Client: Which surface of the target does this nanobody cover? The target is an Activator of Hsp90 ATPase homologue 1/2-like C-terminal domain-containing protein.

Target sequence: MELHQDIVRREVVLDADLDTAWSALASADGLQTWLAESVDVEIAPGAKGTITDHDGVVRDATVEEVVPGRRVALRWAASGHEPTVVDLTLEPLGDDRTRLVVVEVPAAVVHAVSTQLVIAGTSAFRGPALVAA

Starting nanobody: QVQLVESGGGLVQPGRSLRLSCAASGYTFGFFRSAWYRQAPGKQRELVASIWPFDTINYADSVKGRFTISRDNGKNTVYLQMNSLKPEDTAVYYCNVGGKRYWGQGTQVTVSS

In silico complex, binder last:
């Protein structure tokens, strides 16, 4: 089986402490401020629902992992497309600043390797706010 | 808490240009989704343009090629450059940040000969 190796990584430094930055990941309302047009899924491990991007594409979504104050991992797919895993990670930088790292990986790649891939050489994001396309 | 102030509206002749500005007070302006909406008398409010984190941009079909959304994160300001204005562009224009969270009070744009 040929694996698709497209890995998308983006990062941004937020002028916000970790607790404030976490509020942007920790709930559907928080994610709707930046990730997607609407988020209809509870941000809790195993929760299922939908996420709708800016152009109306609906993705079926499962929350795979939540590490409070640090990380949210989502598995999602639009109809007729391969699922991807989106990993949202917070890294405190001090001085009321936090780095948000976003990694999107085809789910088939995650299944084929036991560890999470570290990004090298990225193109465009393919998720709602990550690509928003 | 984020507060939004629009400016740059006015009365202009068809074919002219205006630049709207939306200044935000608060942090991390460039991280949130930012957008311009408009509402003409008797019409529903409609999306004109949006800019998302990592600079993905969308436009309504009626304004593609004429309007440009942009932002300056250093000034916490989002802009709408409106070229080749038409009478159909007459509306109150609203700045919107963070999806449904923050709205400005609006600025009137009137395009009339």
């Amino acid at each position: 089986m040929e694996l698709h190796q497209d890995i998308v990584r983006r990062e941004v430094v937020l002028d916000a402490d970790l607790d404030t930055a976490w509020s942007a990941l920790a709930s559907a309302d928080g994610l709707q401020t930046w990730l997607a047009e609407s988020v209809d899924v509870e941000i809790a491990p195993g929760a299922k629902g939908t996420i709708t991007d800016h152009d109306g594409v609906v993705r079926d979504a499962t929350v795979e992992e939540v590490v409070p104050g640090r990380r949210v991992a989502l598995r999602w797919a639009a109809s007729g497309h391969e699922p991807t895993v989106v990993d949202l990670t917070l890294e405190p930088l001090g001085d009321d600043r936090t780095r948000l790292v976003v990694v999107e990986v085809p789910a088939a790649v995650v299944h084929a390797v036991s560890t999470q891939l570290v990004i090298a050489g990225t193109s465009a994001f393919r998720g709602p706010a990550l690509v928003a396309a | 808490q984020v507060q939004l102030v629009e400016s740059g509206g006015g009365l202009v002749q068809p074919g002219r240009s205006l630049r709207l500005s939306c200044a935000a007070s608060g942090y991390t302006f460039g991280f949130f989704r930012s957008a311009w909406y408009r509402q003409a008398p008797g019409k529903q409010r409609e999306l004109v343009a949006s800019i998302w984190p990592f600079d993905t941009i969308n436009y309504a079909d009626s304004v593609k090629g004429r309007f440009t959304i942009s932002r300056d994160n250093g000034k916490n300001t989002v802009y709408l450059q409106m070229n080749s204005l038409k009478p159909e562009d007459t509306a109150v224009y609203y700045c919107n940040v963070g999806g449904k969270r923050y709205w400005g009070q609006g600025t009137q744009v009137t395009v009339s000969s």

Consultant: It covers a hydrophobic patch formed by the target's Val12, Leu14, Trp34 and Leu100, with Arg10, Thr33, Glu37 and His54 also in reach. All structures and binding effects here are computed rather than measured. Numbering runs sequentially along each chain, without an antibody scheme.

Client: The first candidate swaps a residue in the binder's CDR2, F54S. What happens?

Consultant: The modelled interaction gets much weaker. Phe54 rests against the target's Arg10 and Val12, whereas serine yields no reliable pose. Losing the ring probably removes an anchor.

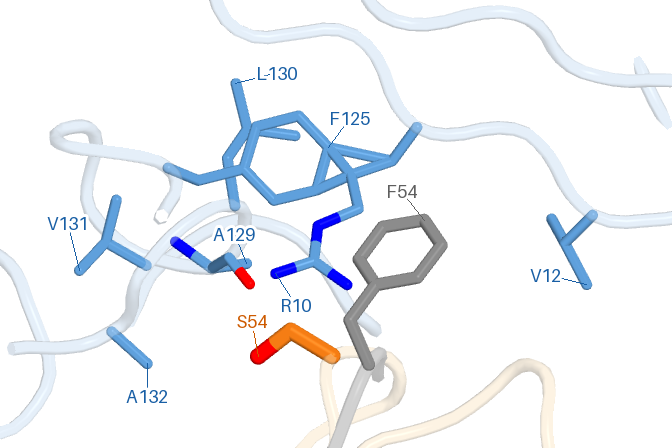
F54S overlaid on the earlier pose near target Arg10 and Val12, with the old side chain gray, the new one orange and target residues blue. The close-ups each come from a single predicted structure, whose polar contacts are dashed; the text goes by what most predictions agree on, which may be fewer bonds.

Client: What about G99R with R101S, in CDR3?

Consultant: That candidate ranks lower. Arg99 reaches the target's Gln32 and forms a salt bridge and backbone hydrogen bond with Glu37, but Ser101 gives up Arg101's contact with target Thr33. Either swap could be responsible.

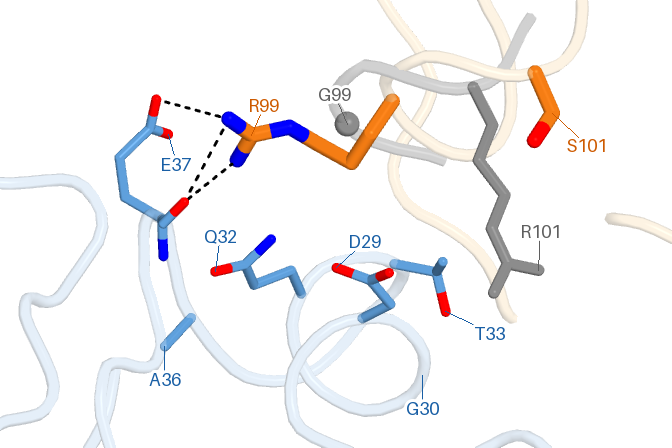
G99R and R101S beside target Gln32, Thr33 and Glu37.

Client: And W52H with N58V, in CDR2?

Consultant: It is a far poorer predicted binder. Trp52 spans the target's Trp34, Ala36, Glu37 and His54; histidine keeps only His54, and the pose moves. Val58 loses Asn58's faint touch on that same residue. The two effects cannot be separated.

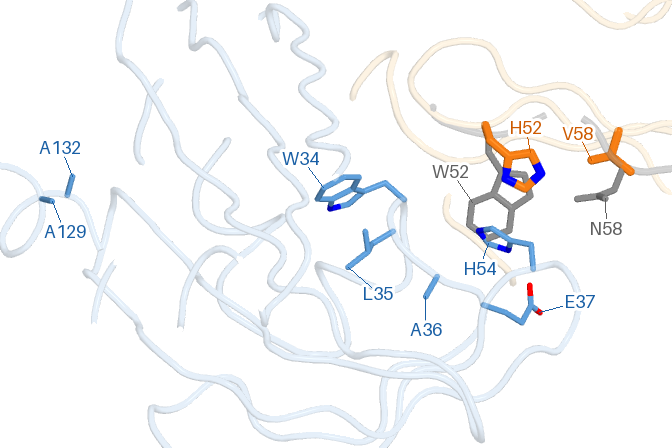
W52H and N58V with target Trp34, Ala36, Glu37 and His54.

Client: How does T56F do in that loop?

Consultant: It is predicted to improve binding, and becomes the incumbent. Both side chains meet the target's His54, but a ring may cover it more fully. The binder's Phe54 also gains contact with target Val102.

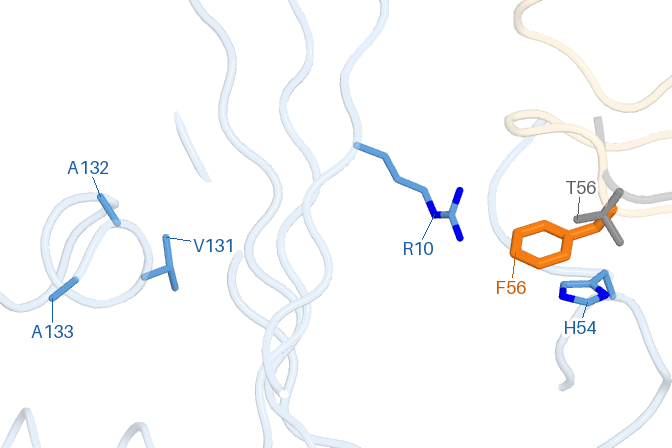
T56F near target Arg10 and His54.

Client: Next, F56Y together with G98R in CDR3?

Consultant: The pair is predicted to be strongly deleterious. Tyr56 still meets target His54, and Arg98, like glycine, only grazes Thr33. The binder's Phe32 gains target Trp34, but Phe31 loses target Ala24 and Arg101 loses Thr33, suggesting the loops sit differently.

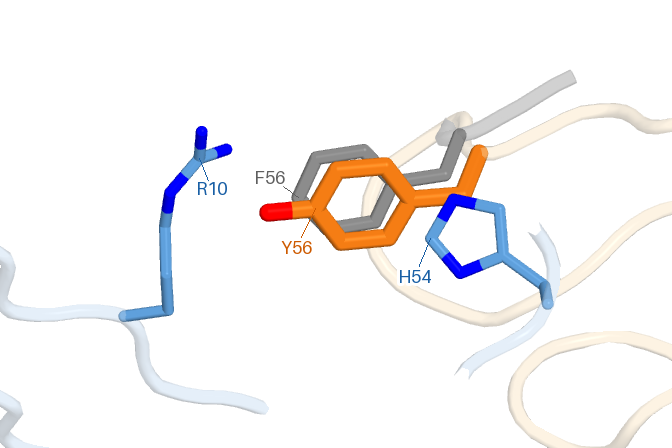
F56Y near target Arg10 and His54.

Client: What of F32V in CDR1, with F56L?

Consultant: The modelled interaction gets weaker. Val32 and Leu56 retain the target's Thr33 and His54 respectively, while the binder's Phe31 loses target Ala24. Smaller side chains may fill these places less well, though neither is tested alone.

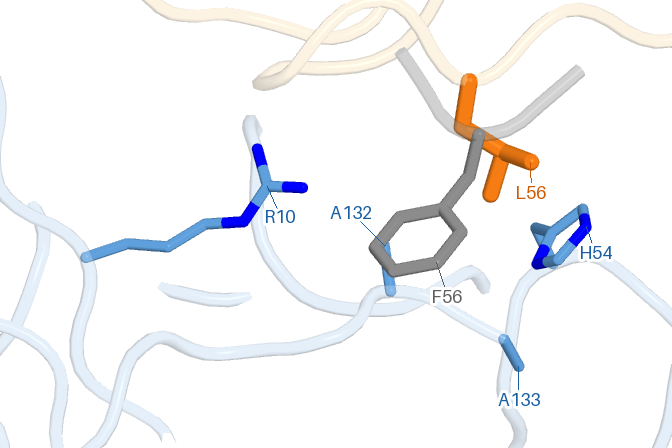
F56L near target Arg10 and His54.

Client: And P53N in CDR2?

Consultant: It ranks far lower. Pro53 lies against the target's Trp34, and with asparagine no dependable pose emerges. Proline probably both shapes the loop and offers the indole a nonpolar face.

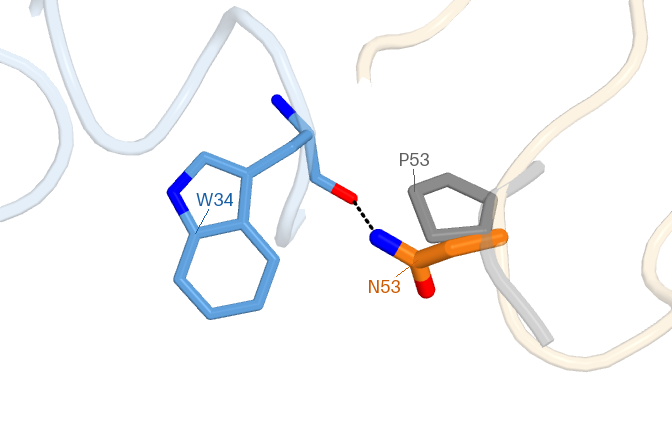
P53N beside target Trp34.

Client: What does W52D do?

Consultant: It is predicted to be neutral, so the incumbent stays. The pose shifts, trading tryptophan's broad contact with target Trp34 through Glu37 and His54 for a salt bridge to Arg10. The binder's Phe56 also moves from His54 to Arg10. This different arrangement apparently compensates for the lost ring.

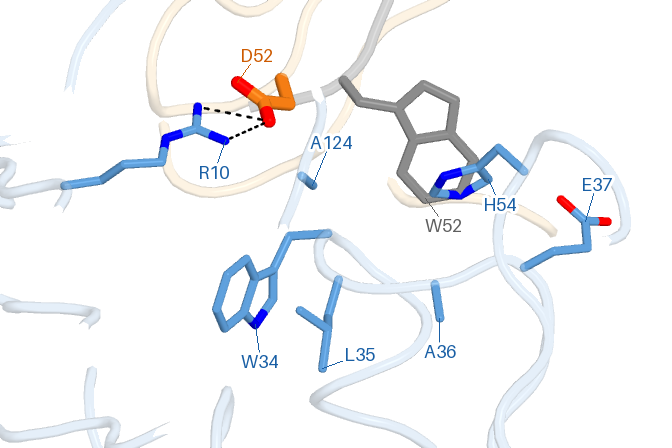
W52D with target Arg10, Trp34, Glu37 and His54.

Client: How about F56A?

Consultant: This swap is predicted to impair binding. Alanine still touches the target's His54, presumably over less surface, and the binder's Phe31 loses target Ala24.

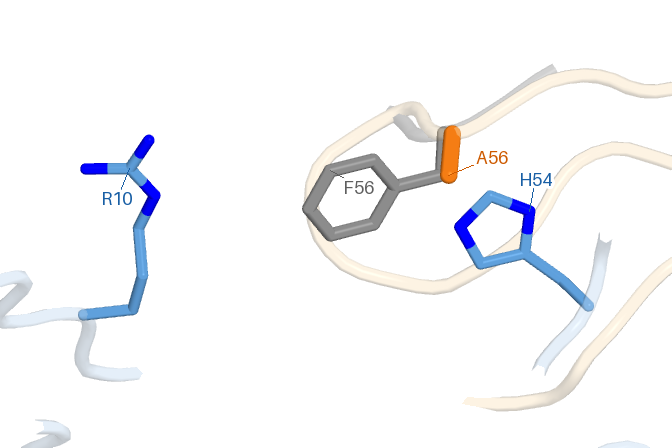
F56A near target Arg10 and His54.

Client: And G98R by itself?

Consultant: It gives a poorer predicted binder. Glycine skims the target's Thr33, while arginine finds no stable partner. Despite gains elsewhere, the binder's Phe31, Phe54 and Arg101 lose target Ala24, Val102 and Thr33 respectively. This swap may therefore explain part of the earlier result with F56Y.

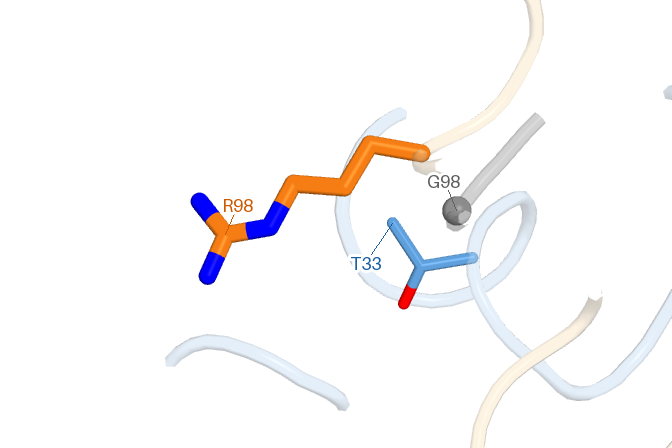
G98R near target Thr33.

Client: What about N58F?

Consultant: It ranks lower. In the incumbent, Asn58 hydrogen-bonds to the backbone of target His54. Phenylalanine lies against His54 and Asp55 but cannot make that bond, a plausible cost. The binder's Arg101 also loses target Thr33.

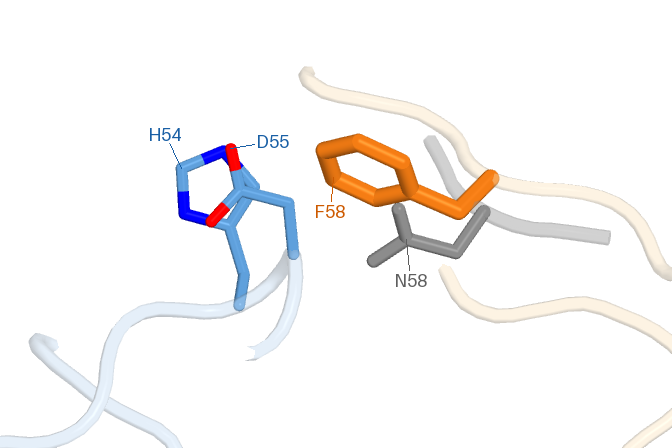
N58F beside target His54 and Asp55.

Client: Now T28L with F31L, both in CDR1?

Consultant: The modelled interaction gets stronger, making this the incumbent. Position 28 exchanges a hydrogen bond to target Asp15's backbone for packing against Leu14 and Thr20. Leu31 keeps the target's Leu14, Trp34 and Leu100, but drops Val12 and Ala24. Two leucines may fit this hydrophobic patch better, though the credit cannot be divided.

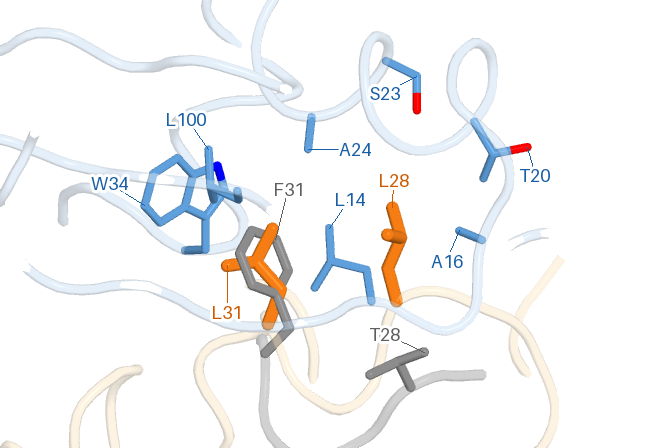
T28L and F31L with target Leu14, Thr20, Trp34 and Leu100.

Client: And Y27P next door?

Consultant: It is a better predicted binder and takes over as incumbent. Tyrosine and proline both touch the target's Thr20, so contacts don't explain the gain. Proline might steady CDR1.

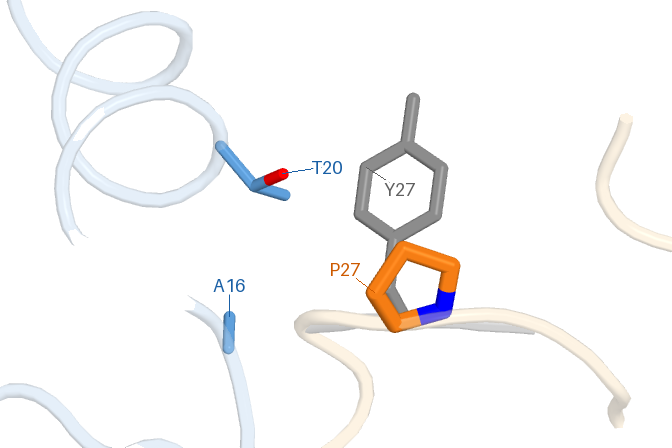
Y27P near target Ala16 and Thr20.

Client: How does F56N fare?

Consultant: It ranks about level, and Phe56 stays. Asparagine loses the contact with target His54, so that contact seems dispensable here. Why asparagine is tolerated when alanine earlier is not remains unclear, although CDR1 now differs.

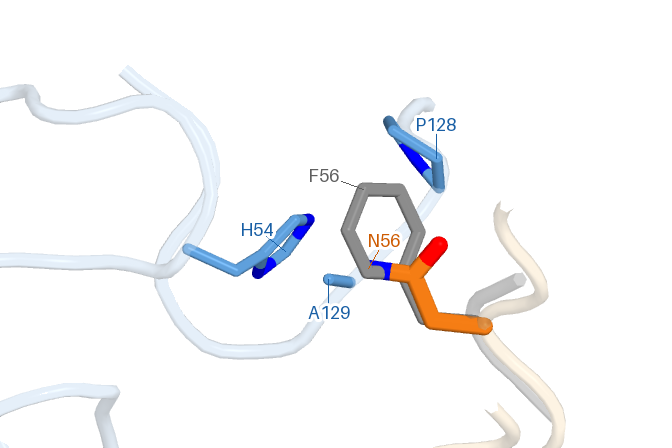
F56N near target His54.

Client: What about G98T?

Consultant: Predicted binding is severely impaired. Where glycine merely brushes the target's Gln32 and Thr33, threonine presses against Thr33, and the binder's Arg101 loses its hold there. The branched side chain may crowd the loop.

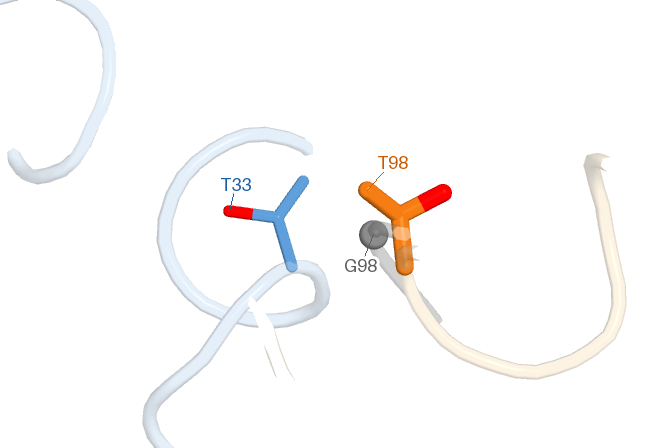
G98T beside target Thr33.

Client: And G98Q?

Consultant: It is predicted to be deleterious. Glutamine only grazes target Thr33. The binder's Gly99 gains a backbone hydrogen bond to Thr33 and Leu28 reaches target Ala16, while Phe56 moves from target His54 to Arg10. With arginine, threonine and glutamine all ranking lower, the loop probably needs glycine's small size or flexibility.

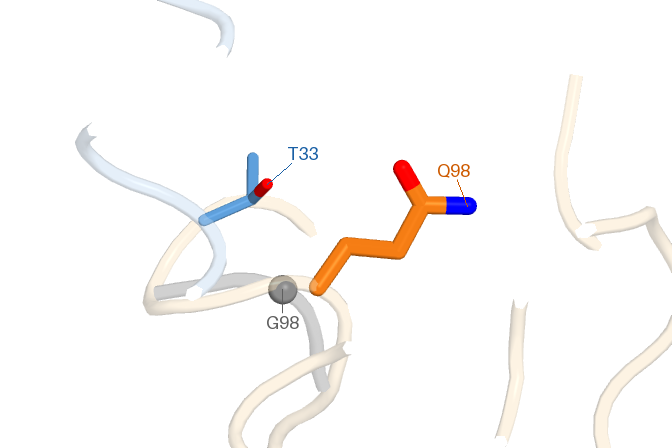
G98Q near target Thr33.

Client: What happens with P27E and F54W together?

Consultant: The modelled interaction is essentially unchanged, so the incumbent stays. Glu27 adds target Ala16 to Thr20. Trp54 keeps the target's Arg10, Glu11, Val12 and Val102, adding Trp34 and a hydrogen bond to Glu11's backbone, while the binder's Phe56 trades His54 for Arg10. The swaps could each be neutral or could cancel.

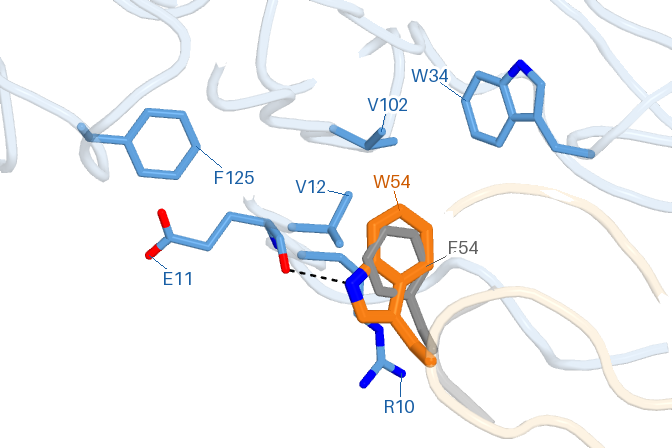
F54W with target Arg10, Glu11, Val12, Trp34 and Val102.

Client: Which design comes out best overall?

Consultant: The one carrying Y27P, T28L, F31L and T56F. It is a far better predicted binder than the start, with a confidently modelled interface.

Final sequence: QVQLVESGGGLVQPGRSLRLSCAASGPLFGLFRSAWYRQAPGKQRELVASIWPFDFINYADSVKGRFTISRDNGKNTVYLQMNSLKPEDTAVYYCNVGGKRYWGQGTQVTVSS

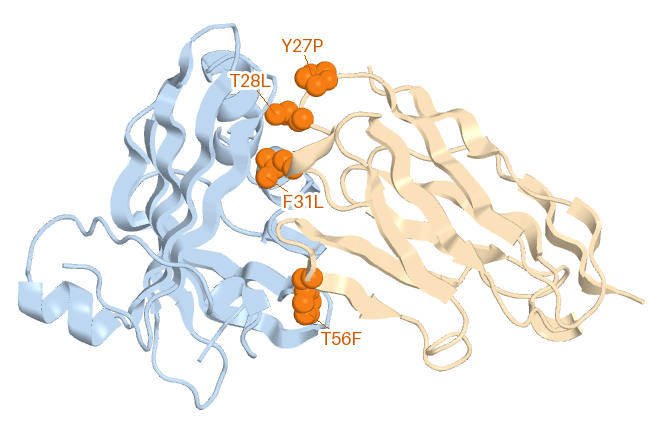
The final complex, with the target pale blue, the binder pale orange and side chains that differ from the start as orange spheres.

Client: So what does this target want from a binder?

Consultant: The predictions favor nonpolar cover over the target's Leu14, Thr20, Trp34 and Leu100, supplied by the binder's Pro27 and paired Leu28 and Leu31. In CDR2 they favor Pro53 against target Trp34 and an aromatic at 54 over Arg10 and Val12. Trp52 makes broad contact, though aspartate ranks similarly in another pose. Phe56 helps initially, but asparagine matches it later.

The binder's Arg33 bonds to target Thr33's backbone and pairs with Glu37, while Phe32 and Arg101 also meet Thr33; none of these is tested alone. The predictions favor keeping Gly98 and Asn58, and avoiding serine at 54, asparagine at 53 and alanine at 56. Extra contacts alone do not ensure stronger predicted binding.